Student: The target is a PaaI family thioesterase from Corynebacterium, and the binder is a nanobody. What are the two sequences?

Tutor: Residues are numbered sequentially along each chain, not by an antibody scheme.

Target: MGIEVLEQSAGKVVARIPITGNRQFRGVLHGGAIIALGEAAGWGALIHASSFGMGAVGVDINATHHRTGLSGFATATATAIKLGRMLASYEVVVNDDGERLSTIRVTNAIIGMST

Starting nanobody: QVQLVESGGGLVQPGGSLRLSCAASGSSISNKVIGWYRQAPGKQRELVAHIVSDGTTYYADSVKGRFTISRDNAKNTVYLQMNSLKPEDTAVYYCNEERMERRNGIFYLSPREDSWGQGTQVTVSS

Every structure and every effect on binding discussed here is a computer prediction; none has been measured.

Student: Take E101V+N104R first. Both residues are in the nanobody's CDR3. What do they do beforehand?

Tutor: E101 only grazes the target's W43, and N104 has no steady contact with the target. With both substitutions in place, the modelled interface improves, so V101 and R104 are carried forward. V101 lightly touches the target's W43 and L46, while R104 still has no steady contact. Swapping a charged side chain for a greasy one beside W43 and L46 may help, but the pair was tested together, so neither substitution can take the credit.

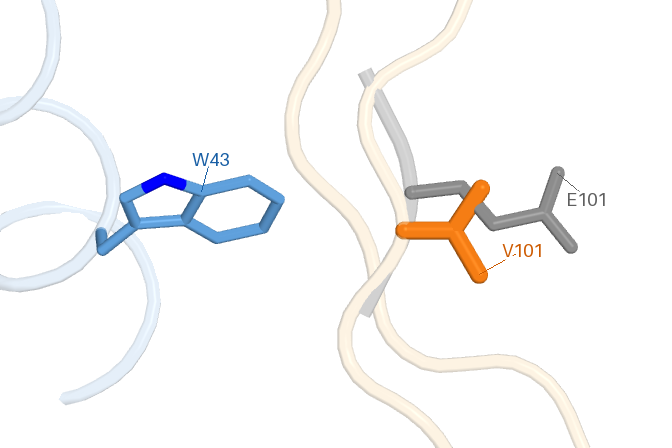
E101V in close-up, with the old side chain in gray, the new one in orange and the target's W43 in blue. Dashes in these pictures mark polar contacts in a single prediction; the text counts only contacts that most of the models share.

Student: Next is Y108V, also in CDR3. Y108 packs against the target's M113. What does valine do?

Tutor: Predicted binding is much weaker, and the running best keeps Y108. V108 still packs against M113, but the changes spread: the binder's M100 loses its packing on the target's Q8 and I47, and R102 loses its packing on W43. A new hydrogen bond from the backbone of the binder's N31 to Q8 doesn't make up for this. Valine is smaller and lacks the aromatic ring, so it probably fills the site less well.

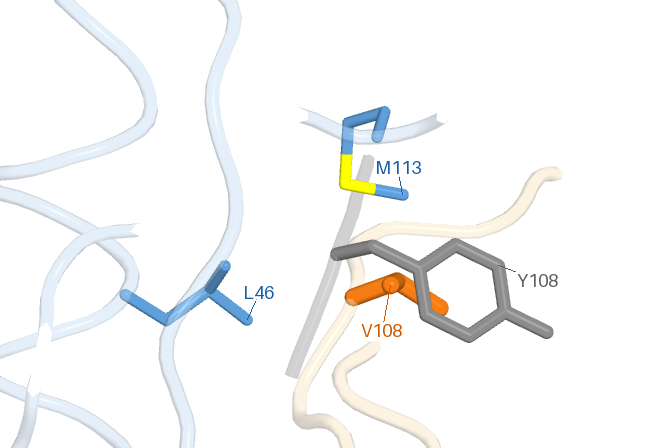
Y108V in close-up, with the target's L46 and M113.

Student: What about T57I in CDR2? T57 only brushes the target's S51.

Tutor: This design outperforms the running best in silico, and I57 is carried forward. The direct contact hardly changes, since I57 also just brushes S51. The contacts therefore don't explain the gain; isoleucine's greater hydrophobicity is a possible factor.

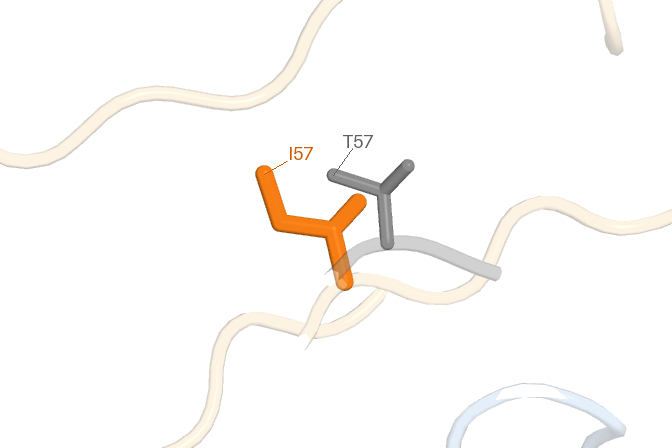
T57I in close-up; no target residue is close enough to be drawn.

Student: Now M100L in CDR3. What does M100 hold on to in the running best?

Tutor: It packs against four target residues: Q8, W43, L46 and I47. With leucine there, predicted affinity is lower, so M100 stays. L100 keeps W43 and L46 but loses Q8 and I47. Both side chains are hydrophobic, so the likely difference is methionine's longer, more flexible reach.

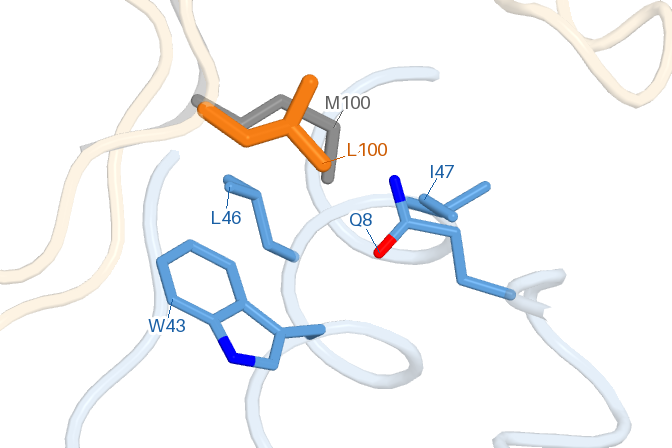
M100L in close-up, with the target's Q8, W43, L46 and I47.

Student: The next design pairs D54G in CDR2 with G105L in CDR3. What is at stake?

Tutor: D54 packs against the target's S9 and its side chain hydrogen-bonds to the backbone of A10. G105 lightly touches A56, V57 and G58. The double substitution underperforms in silico, and neither change is kept. G54 has no steady contact with the target. L105 gains a backbone-to-backbone hydrogen bond with G58, and the binder's F107 now packs on E39, yet the design still ranks lower. Losing the aspartate's charge and contacts is a plausible cause, but this pair can't separate the two effects.

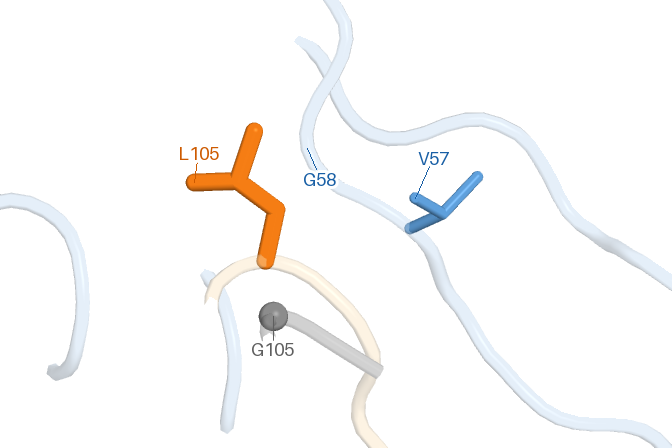
G105L in close-up, with the target's V57 and G58.

Student: Position 57 again, this time I57S. I57 lightly touches S51. How does serine compare?

Tutor: The modelled interface deteriorates, and I57 remains. S57 makes the same light contact with S51, but elsewhere D54 loses both its packing on S9 and its hydrogen bond to the backbone of A10, and M100 loses Q8. Serine is small and polar, which fits the idea that this position prefers a hydrophobic side chain.

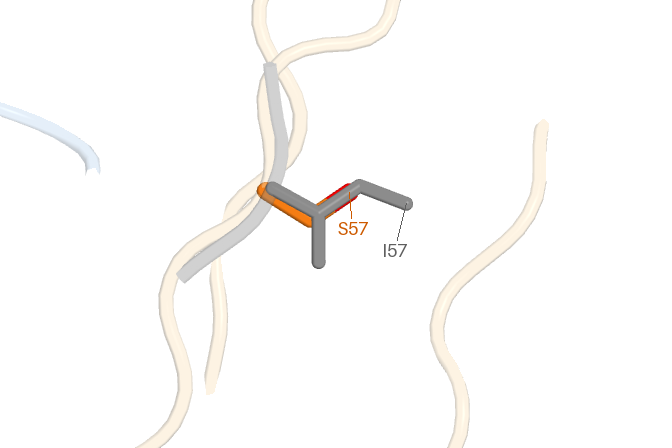
I57S in close-up; no target residue is close enough to be drawn.

Student: Then R102F in CDR3. What does the arginine do?

Tutor: R102 forms a salt bridge with the target's E39 and packs on W43. Phenylalanine makes predicted binding weaker, so R102 stays. F102 still packs on W43, but an uncharged ring can't pair with E39, and that is the likely cost. Nearby, the binder's I106 trades its packing on V57 for packing on I111.

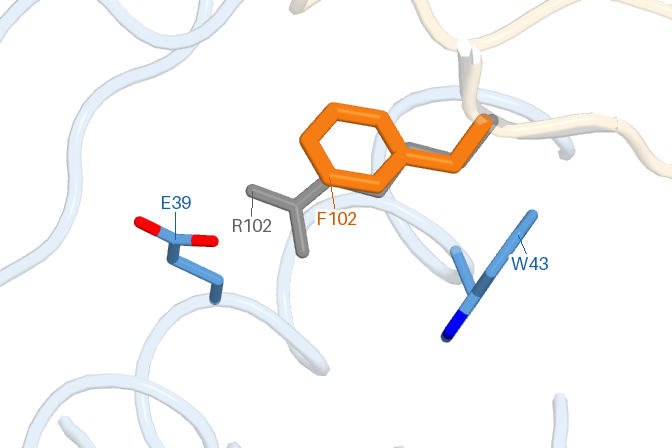
R102F in close-up, with the target's E39 and W43.

Student: Does Y108V fare any differently now that I57 is in the running best? Y108 still packs on M113.

Tutor: It again ranks lower in predicted affinity, though by a smaller margin than before, and Y108 is retained. V108 packs on M113 as the tyrosine did, and this time no other contacts are lost. The contacts alone don't account for the drop; the smaller side chain with no ring remains the simplest suspect.

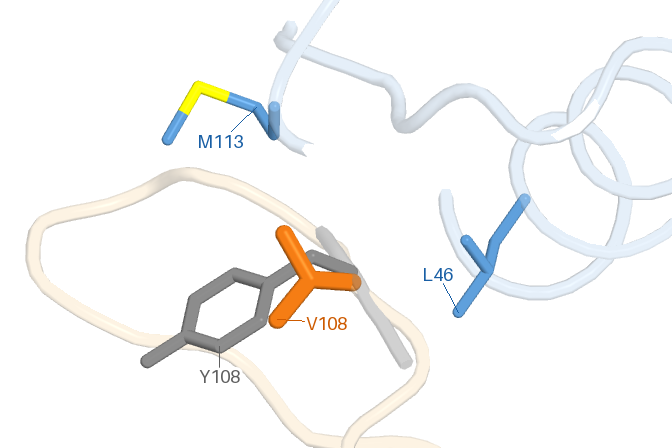
Y108V in the background carrying I57, with the target's L46 and M113.

Student: And Y108N, which puts a small polar residue against M113?

Tutor: Predicted binding is weaker here too, and the tyrosine stays. N108 only lightly touches L46, G55 and M113. M100 lets go of Q8, and I106 gives up M113 while picking up I111. A small polar side chain is probably a poor partner for the hydrophobic M113.

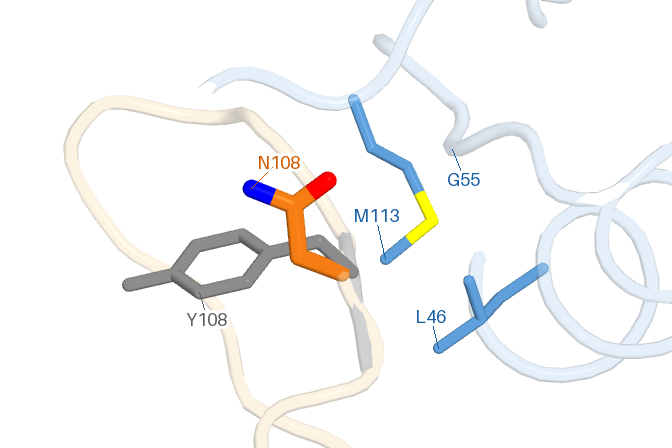
Y108N in close-up, with the target's L46, G55 and M113.

Student: Back to D54, with its packing on S9 and hydrogen bond to the backbone of A10. What if it becomes glutamate, D54E?

Tutor: Predicted affinity is essentially unchanged, so the running best keeps D54. That is surprising from the contacts alone: E54 has no steady contact with the target, and M100 also loses Q8. What glutamate does preserve is the negative charge, which may matter more here than the exact contacts.

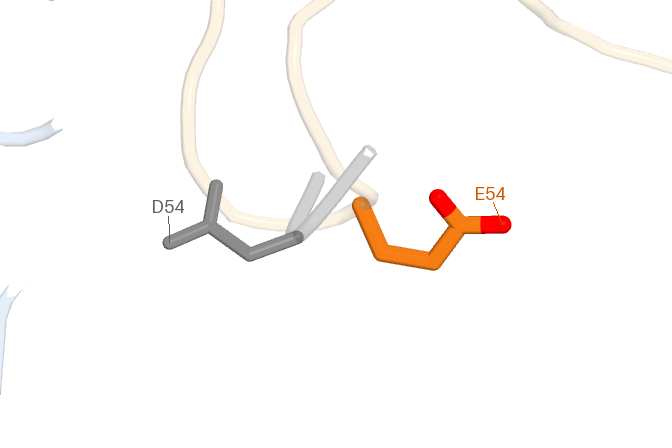
D54E in close-up, with the old binder laid onto the new pose; no target residue is close enough to be drawn.

Student: Now two aromatics together: D54Y+G105W. D54 has the contacts you just described, and G105 lightly touches A56, V57 and G58.

Tutor: The modelled interface deteriorates sharply, and neither substitution is adopted. Y54 packs on Q8 instead of S9 and loses the hydrogen bond to A10. W105 packs on G58 and gains a backbone-to-backbone hydrogen bond with it. The added contacts don't rescue the design. The lost negative charge at 54 may contribute, but the share due to each substitution is unknown.

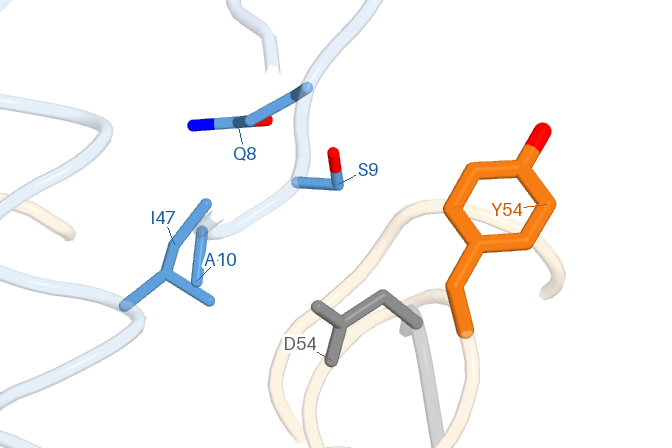
D54Y in close-up, with the target's Q8, S9, A10 and I47.

Student: What about L109V in CDR3? L109 packs on L46.

Tutor: It ranks about level with the running best, which keeps L109. V109 still packs on L46, so one modest hydrophobic side chain seems able to stand in for another. The surroundings shift, though: I106 gains I111, while the binder's H50 loses its packing on S50 and its hydrogen bond to that residue's backbone.

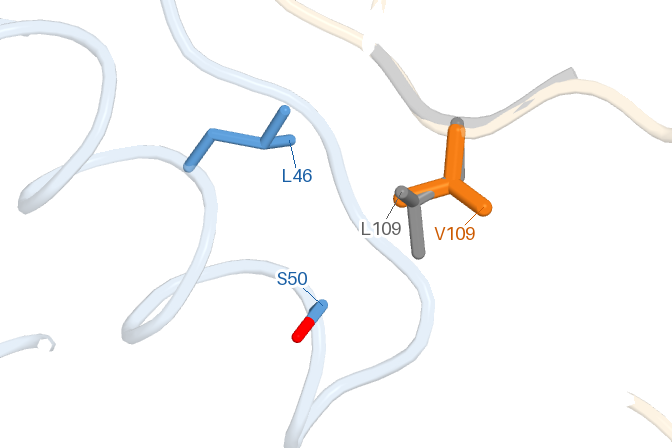
L109V in close-up, with the target's L46 and S50.

Student: D54S changes position 54 alone. Serine is small and polar but uncharged. What happens to the S9 and A10 contacts?

Tutor: Both disappear, and predicted binding is far weaker, so D54 stays. S54 only grazes I47. Glutamate lost the same two contacts without a penalty, so the missing negative charge is the more likely explanation.

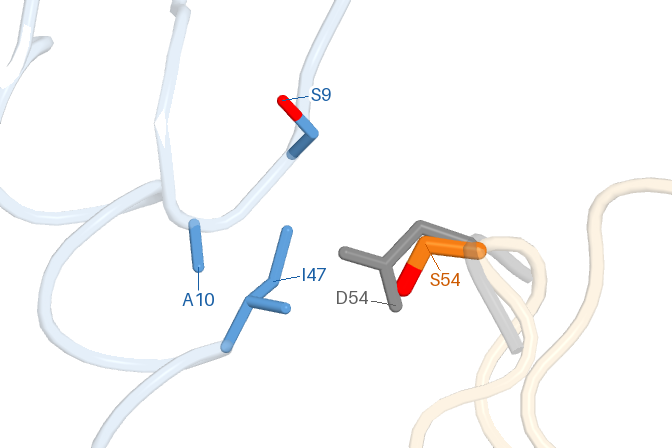
D54S in close-up, with the target's S9, A10 and I47.

Student: And M100V? The methionine packs on Q8, W43, L46 and I47.

Tutor: Predicted affinity falls steeply, and M100 is kept. The model can't place V100 reliably, so its contacts can't be read. Valine is shorter than leucine, which already fell behind here, so lost reach is again the likely reason.

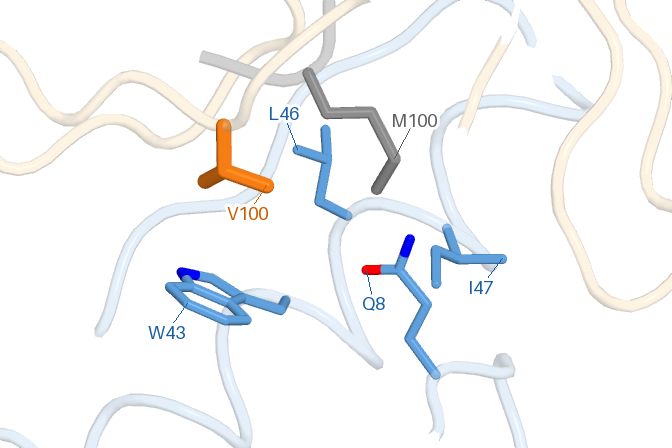
M100V in close-up, with the target's Q8, W43, L46 and I47.

Student: The next design combines Y58G in CDR2 with F107S in CDR3. What do those two aromatics touch?

Tutor: Y58 packs on S51, F52 and G53. F107 packs on G42, W43, L46 and A56, and shares a backbone-to-backbone hydrogen bond with A56. Without both rings, the design ranks far lower in silico, and both residues stay. Neither G58 nor S107 is placed with confidence. Losing two large aromatic side chains is the probable cause, but their separate contributions can't be told apart.

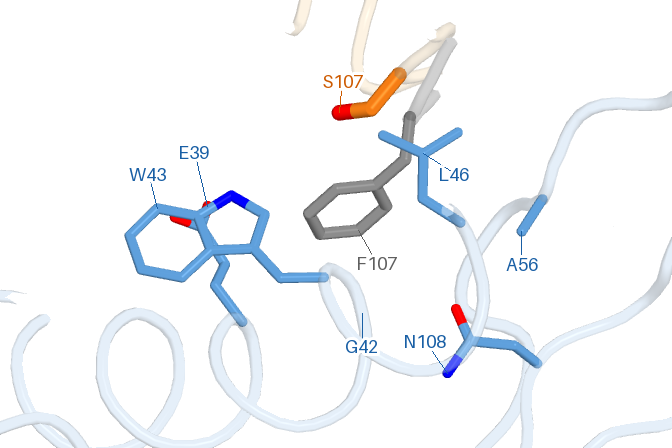
F107S in close-up, with the target's E39, G42, W43, L46, A56 and N108.

Student: Then V52A in CDR2. V52 packs on I47, so alanine would trim a hydrophobic contact.

Tutor: Even so, the modelled interface improves, and A52 is carried forward. A52 only grazes I47, but H50 gains a hydrogen bond to S50 itself. The smaller side chain may let its surroundings settle better, though the contacts don't prove it.

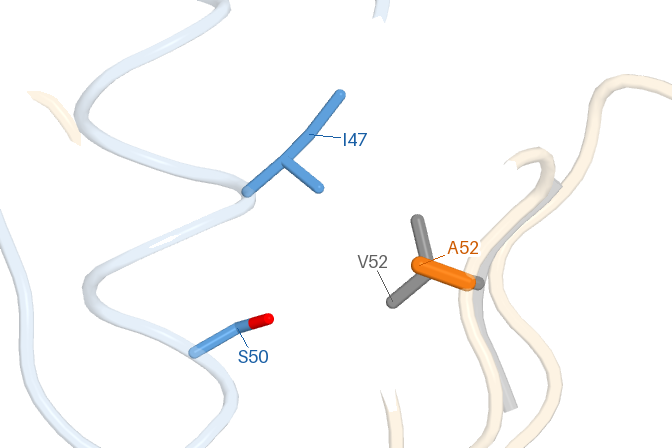
V52A in close-up, with the target's I47 and S50.

Student: Where does that leave the overall best?

Tutor: It is the starting nanobody plus E101V, N104R, T57I and V52A, and its predicted binding is far stronger than the start's.

Final nanobody: QVQLVESGGGLVQPGGSLRLSCAASGSSISNKVIGWYRQAPGKQRELVAHIASDGTIYYADSVKGRFTISRDNAKNTVYLQMNSLKPEDTAVYYCNEERMVRRRGIFYLSPREDSWGQGTQVTVSS

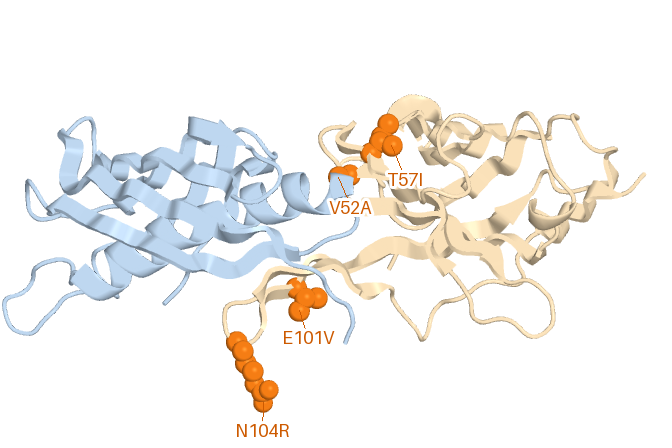
The whole final complex, with the target in pale blue, the binder in pale orange and the side chains that differ from the start as orange spheres.

Student: So what does this target want from a binder?

Tutor: The predictions favor a hydrophobic CDR3 core set against the target's W43, L46 and I47. At 100 they favor a long, flexible methionine over leucine, and leucine over valine. At 109, leucine and valine do about equally well. Beside that core, R102 supplies a positive charge for E39, which phenylalanine can't replace. At 108, tyrosine against M113 is favored over valine or asparagine.

In CDR2, position 54 appears to need a negative charge: aspartate and glutamate rank alike, while serine is far worse. Isoleucine at 57 is favored over threonine and serine, and alanine at 52 over valine, even though direct contacts explain neither well. Y58 and F107 look worth keeping as large aromatics, but they were only removed together. G105 was only changed alongside D54, so its own preference remains open, as do the separate effects of V101 and R104.

What to avoid, on these predictions, is shortening M100, trimming Y108, or removing the charge at 54 or 102. New contacts elsewhere did not make up for those losses.